Mutating a minibinder against an actinomycete thioesterase

Target thioesterase: MSQRAPDRPVVRHLSPDQVVGFWSTDIHPWSYDFDYLGHLTAAIYPKAFEQGRIRYLAQRWGTRQPAYVVASHTMQYATEIREEVSPLRVLIRPTGLGRSSVRLEELLVDRNSRVCNFSNVTLVAWDPQARGPRELSPAERGPLELDMEILHGLDLPSAGPRKNHTEADREAVMDTHARPRQEPELP

Starting minibinder, 63 residues: MSRIAKQELLRFEIRDPNGEPAILFIKIPLFINSRTGDRELLILSVVVYPDGRKKRAREKIRL

Co-folded model of the target and the binder:
């Protein structure tokens, strides 16, 4: 019986094994970020993801100013966020890399690891001097590819339907060896 | 409750055995599998060369 009621997806709590697949950072909303019903206002969600995204890339790329632009961004609201469940965490994992692009899955979770919002974003590496797209360097790709490897074999919740597969499909077709590496023998 | 250390990335400028410059990236997530009680380290690394060559390694250590 759900045709007229607000469509609330089943709220999922991430297990510790699922969380290991994500990088995370804490987000501390201000009290006036909540509306008169005590719910986090919709305008705060993209800001929280942006803050987490900047921190993630700053850490992985070793710079305070990661140079990128957002090419696309989708969000799916799973549940309301009330003030008492702060702090929040933004969880980020890369899901794909193109020549100049980075795809991220982003989650907003409460203090109990309940998933409150799902986000998918496509970023394009940016050349500030030329003011245009640039190719990802090997040093930028390596850390993100490493993050993607830890996620293989984990059954994680989807952030939502994908919107545009064209560029990702071309990249996937060109990479016919996209299998995760198995356990290498190390001395 | 299960805890996971923050996924910090360690970065080192290195020279490989042939003297070639490279960057070594390492992350070592630690978690406690509450179902088995095992403490596990997952050591993930990649050596990245300026020309785009990469050497990756993955090791899981039960503590």
């Amino acid at each position: 019986m759900s045709q007229r009621a607000p469509d609330r997806p089943v709220v999922r709590h991430l297990s510790p094994d699922q969380v290991v697949g994500f990088w995370s950072t804490d987000i501390h909303p201000w009290s006036y970020d909540f509306d008169y019903l005590g719910h986090l206002t919709a305008a705060i969600y993209p800001k929280a993801f942006e803050q987490g995204r900047i921190r993630y890339l700053a850490q992985r790329w070793g710079t305070r100013q990661p140079a990128y632009v957002v090419a696309s961004h989708t969000m799916q609201y799973a549940t309301e966020i009330r003030e008492e469940v702060s702090p929040l965490r933004v969880l980020i994992r890369p899901t794909g890399l193109g020549r100049s692009s980075v795809r991220l899955e982003e989650l907003l979770v409460d203090r109990n690891s309940r998933v409150c919002n799902f986000s998918n974003v496509t970023l394009v590496a940016w050349d500030p001097q030329a003011r245009g797209p640039r190719e990802l360097s090997p040093a930028e790709r390596g850390p993100l590819e490493l993050d993607m490897e830890i996620l293989h074999g984990l059954d994680l919740p989807s952030a939502g339907p994908r919107k545009n597969h064209t560029e990702a499909d071309r990249e996937a077709v060109m990479d016919t060896h996209a299998r995760p590496r198995q356990e290498p023998e190390l001395p | 409750m299960s805890r996971i250390a923050k996924q910090e990335l360690l970065r080192f400028e290195i020279r490989d055995p042939n003297g070639e410059p490279a960057i070594l990236f390492i992350k070592i997530p630690l978690f406690i599998n509450s179902r088995t009680g095992d403490r596990e380290l997952l050591i993930l690394s990649v050596v990245v060369y300026p020309d785009g060559r990469k050497k990756r390694a993955r090791e899981k250590i039960r503590l």

The site was a largely helical surface of the thioesterase, met by four binder strands. It offered nonpolar patches around target V20 and from target P138 to I150, with charges at target R60, R141, E145 and D147. All structures and outcomes here were computed predictions, and binding was never measured.

Each trial mutated the working design, meaning the best binder so far, and was compared with it. Residues belong to the binder unless marked as the target's.

1. Q7R+L44V changed a glutamine that hydrogen-bonded to target V20, F22 and R60, and a leucine resting on target I150. The pair ranked lower and was dropped. No reliable binding arrangement emerged. Disrupted hydrogen bonds or valine's shorter reach could have been responsible.

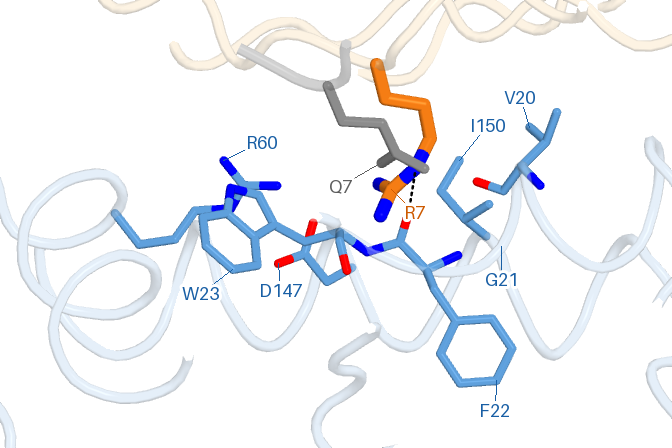
Q7R near target V20, F22 and R60, with the old side chain in gray, the new one in orange and target residues in blue. These views use one predicted model apiece and draw its polar contacts as dashes; the description keeps to bonds found in a majority of the models.

2. L9H+R56N replaced a leucine lying against target R60 and P143, and an arginine that formed a salt bridge with target E145. The result was a predicted loss, so the starting design stayed. The variant could not be placed with confidence. Histidine is more polar than leucine and asparagine carries no charge, so either contact may have suffered.

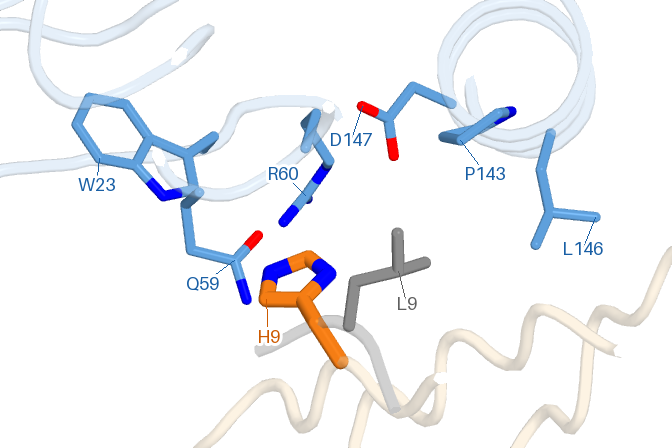
L9H overlaid on the earlier pose, near target R60 and P143.

3. I4S+V46T put hydroxyl groups where I4 had touched target V19 and V20, and V46 had touched target G142 and L146. This variant ranked lower and was set aside. Its position on the target was uncertain, perhaps because burying a hydroxyl against a nonpolar surface is costly.

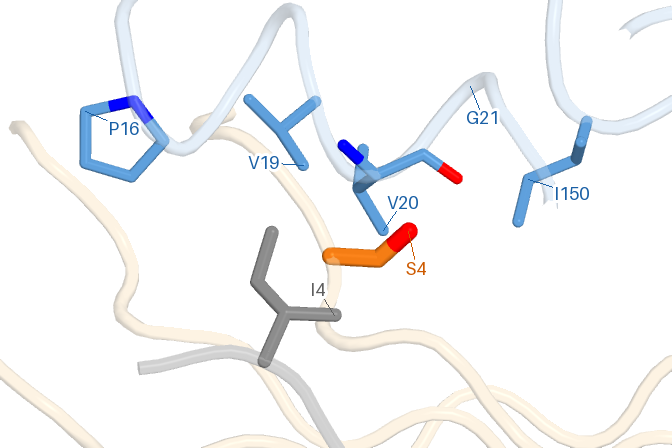
I4S overlaid on the earlier pose, beside target V19 and V20.

4. L9T+L42I altered the leucine on target R60 and P143, along with one that had no regular partner. A predicted loss followed, and neither mutation was kept. There was no dependable pose to inspect. Together with trial 2, this hinted that position 9 disfavored polar side chains, although neither trial isolated it.

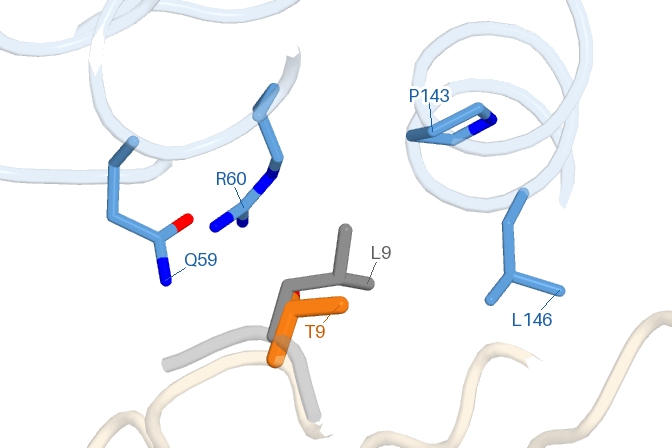
L9T superimposed on the earlier pose, with target R60, P143 and L146.

5. Q7M+E59W exchanged the glutamine bonded to target V20, F22 and R60, and a glutamate without a lasting contact. The ranking hardly moved, and the working design was retained. In a shifted pose, M7 had no stable partner, W59 met target P180, and K27 reached target L146. The new packing may have offset the lost hydrogen bonds, or those bonds may have mattered little.

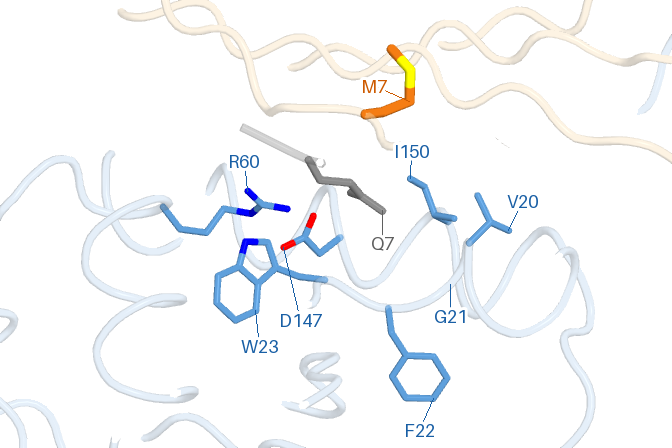
Q7M among target V20, F22 and R60.

6. K60R swapped one positive side chain for another at a binder position with no persistent contact. It ranked about level and was not adopted. The arginine only grazed target D155 and P157, while a shift moved K27's packing from target I150 to target L146, apparently an even trade.

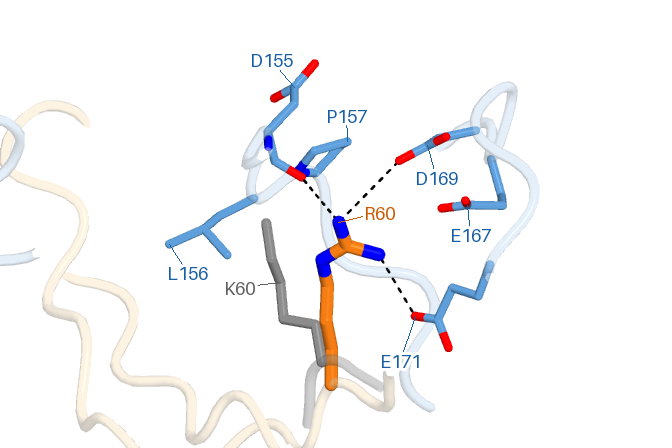
K60R near target D155 and P157, with the old binder overlaid on the new pose.

7. L9F placed an aromatic ring where leucine had met target R60 and P143. It brought a predicted gain and entered the working design. F9 kept both partners, and as the binder shifted, R3 reached target D17, R11 target G62, and K27 target L146. Q7 gave up its hydrogen bonds to target F22 and R60. A broad nonpolar ring probably covered the proline and the arginine's hydrocarbon stem better, which would also fit the losses involving the more polar histidine and threonine.

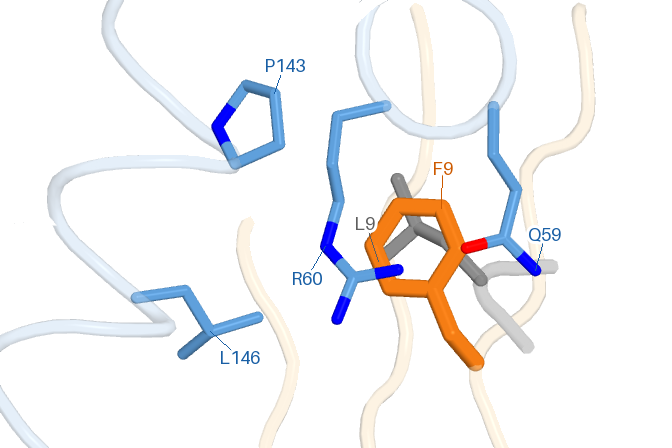
L9F beside target R60 and P143.

8. I4D introduced a negative charge where isoleucine had leaned on target V20. The mutant ranked lower and was discarded. It took a different pose, with the backbone of D4 hydrogen-bonded to target Q59. As with serine earlier, a polar group likely made a poor neighbor for the target's valine.

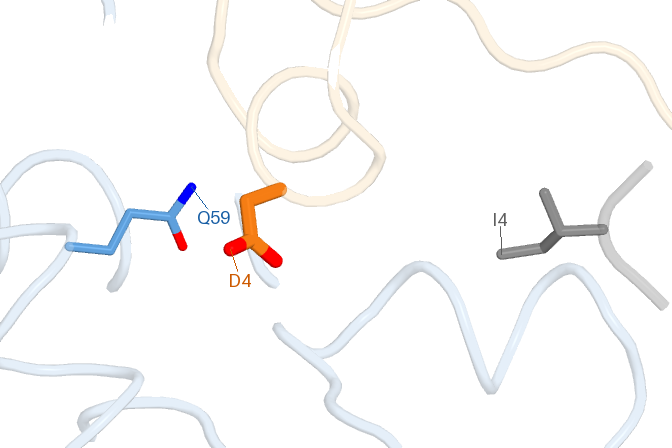
I4D and target Q59, with the old binder superimposed on the new pose.

9. I4L+K54E reshaped the residue on target V20 and reversed the charge of a lysine that paired with target E145 but lay near the positive target R141. The combination ranked higher, and both mutations were carried forward. L4 still covered target V20 in a shifted pose. However, E54 now sat near the like charge of target E145, and R56 lost a salt bridge to target E149, so the contacts did not explain the gain.

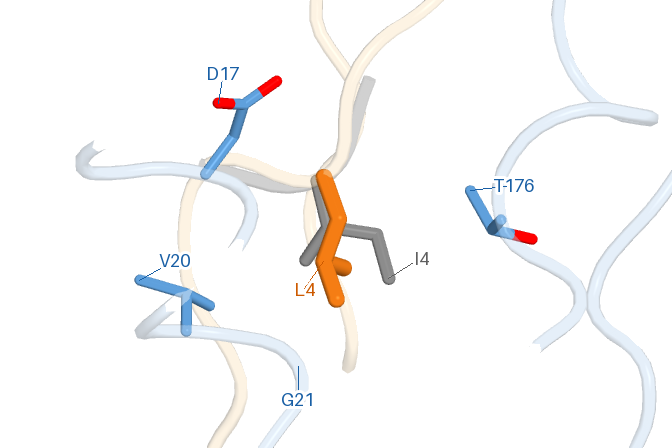
I4L near target D17 and V20, with the old binder placed on the new pose.

10. R3I+K60R replaced the arginine resting on target D17 and a lysine that by now skimmed target L156 to A159. The predicted loss was large, and the pair was rejected. I3 lay against target P16, and the binder's R60 brushed target L154. The pose shifted, separating L4 from target V20, R11 from target G62, and K27 from target L146, although F31 and R56 gained contacts. Because K60R alone had been neutral in an earlier design, R3I was the likelier cause, perhaps through removing a positive charge beside target D17.

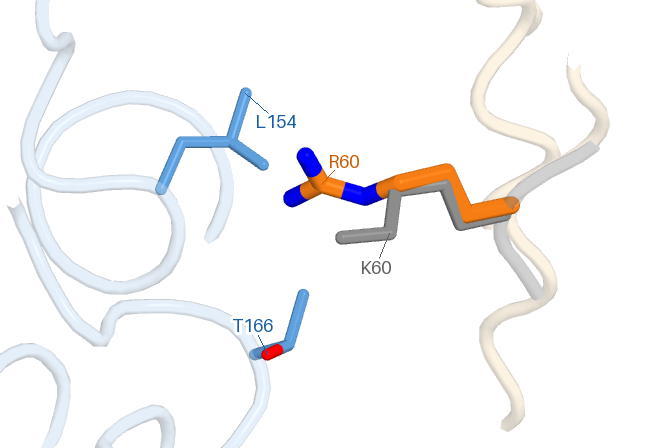
K60R near target L154 and T166, with the old binder overlaid on the new pose.

11. R58M+R62Q neutralized two arginines: R58 had formed a salt bridge with target E149 and touched target L156, while R62 had no consistent partner. The variant ranked far lower and was not kept. No trustworthy pose was found. Losing the salt bridge was a plausible cause, though reduced positive charge overall could also have mattered beside this acidic stretch.

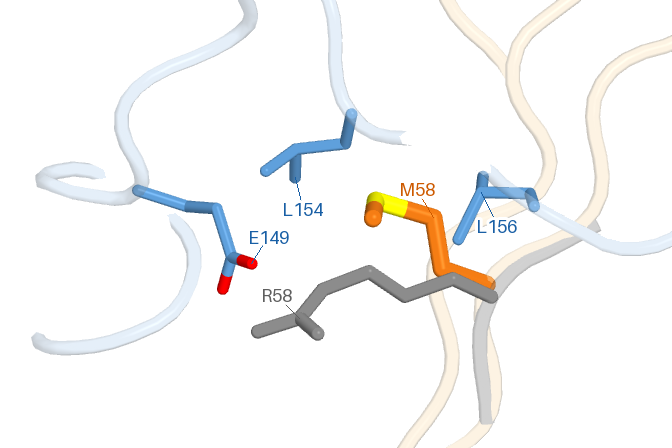
R58M overlaid on the earlier pose, with target E149, L154 and L156.

12. N33I+R35K changed a residue in the second strand and another in a loop, neither in sustained contact with the target. A large predicted loss left the working design as it was. The binder's placement became uncertain, and the contacts offered no explanation. An effect on its own fold was possible.

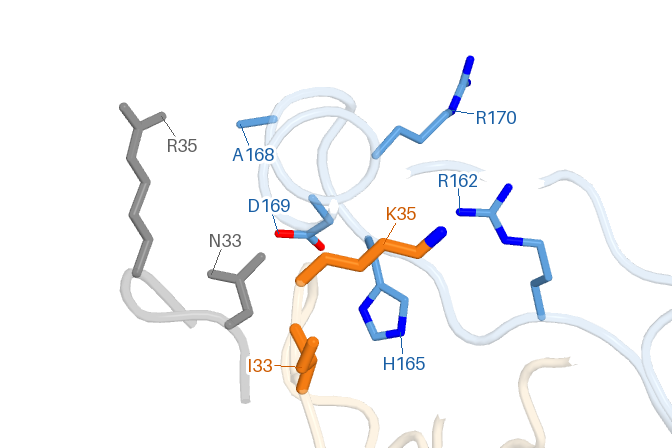
N33I+R35K superimposed on the earlier pose, with target R162, H165 and D169.

13. S2R+A5V enlarged two residues in the first strand, where S2 by now had no regular partner and A5 lightly touched target V20. This ranked higher and became the working design. R2 found no steady contact and V5 still only grazed target V20, but the pose shifted and R11 settled against target W61. The benefit may have been indirect, possibly through valine's preference for strands or arginine's added charge.

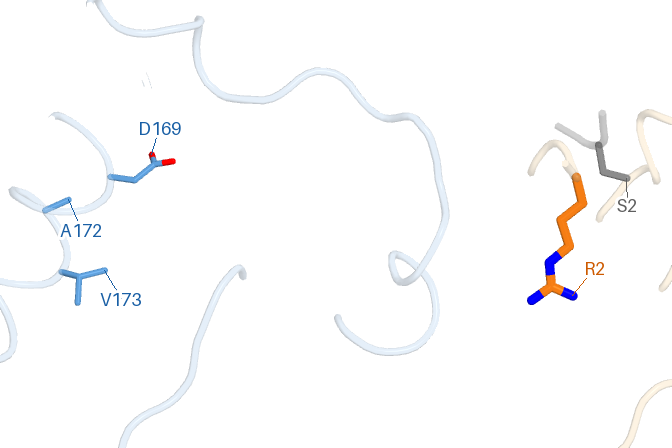
S2R with target D169, A172 and V173.

14. R11F+F25R exchanged the arginine on target W61 and G62 for a ring, and the ring on target A139 and P143 for an arginine. The design ranked much lower and was abandoned. It yielded no convincing pose. Position 25 probably suited a charge poorly, given its nonpolar partners, but the removal of R11 may have contributed too.

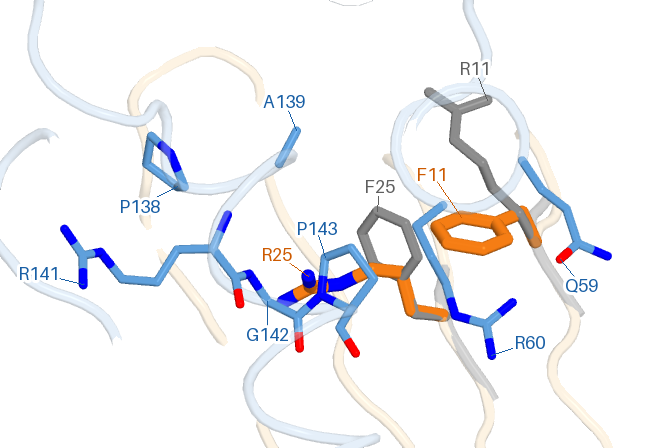
R11F+F25R with target R60, A139 and P143.

15. V46L+E59R lengthened the valine on target G142 and L146, and reversed a charge that had no stable partner. The predicted gain was large, and both mutations joined the working design. L46 lay against target G142, R59 had no lasting contact, and R11 gained a hydrogen bond to the backbone of target W61. Leucine may have better filled the space over the glycine, or the charge reversal may have complemented the acidic target surface. The trial could not separate the two.

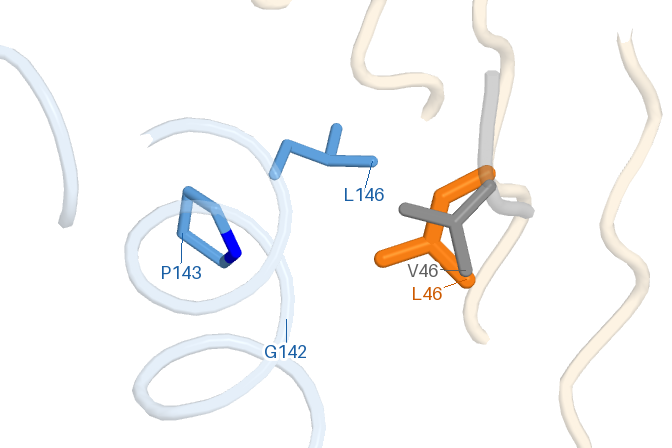
V46L beside target G142, P143 and L146.

16. V5L extended a side chain that only brushed target V20. The ranking was essentially unchanged, so V5 stayed. Leucine made the same glancing contact, suggesting that extra bulk had little to reach here.

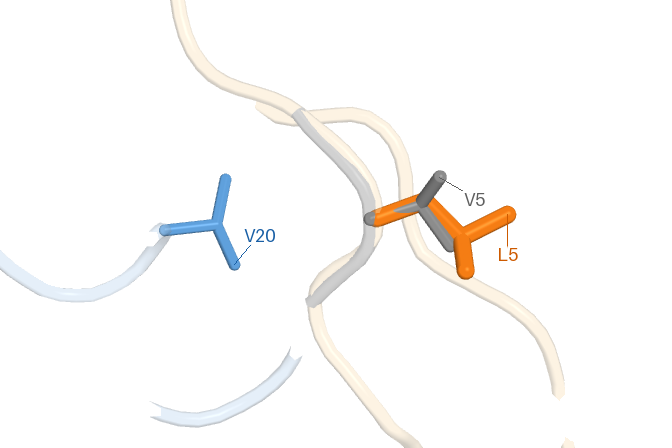
V5L next to target V20.

The best design overall came from trial 15. It carried S2R+I4L+A5V+L9F+V46L+K54E+E59R, ranked far higher than the start, and had a confidently predicted interface.

Final sequence: MRRLVKQEFLRFEIRDPNGEPAILFIKIPLFINSRTGDRELLILSLVVYPDGREKRARRKIRL

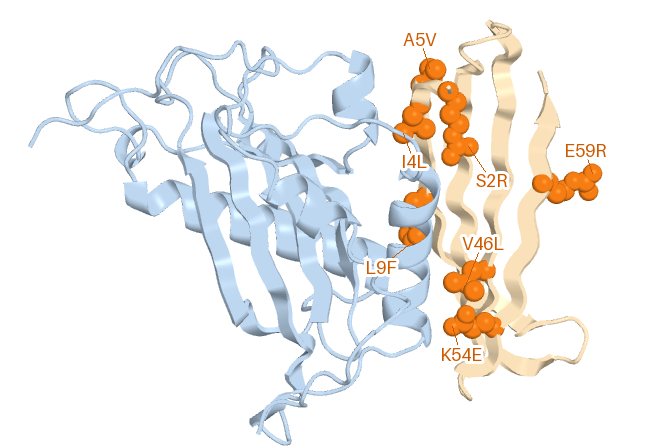
The final complex, with the target in pale blue, the binder in pale orange and side chains that differ from the start as orange spheres.

For this target, the predictions favored a nonpolar center: F9 on target R60 and P143, F25 on target A139 and P143, L46 on target G142, and V48 on target P138 and A139. Nearby, L4 covered target V20 and L154, with F31 also on target L154 and P29 on target I150. Only phenylalanine at position 9 produced a predicted gain as a lone mutation.

Around that center, the favored design paired positive side chains with acidic ones: R3 with target D17, K27 with target D147, R56 with target E145, and R58 with target E149. R2, Q7 and R11 hydrogen-bonded to the backbone of target H152, V20 and W61, respectively.

The predictions disfavored aspartate at position 4. Paired mutations also argued, less directly, against polar side chains at positions 4, 9, 25 and 46, against removing the arginines at 3, 11, 56 and 58, and against assuming that residues without target contacts, such as N33 and R35, were free to change.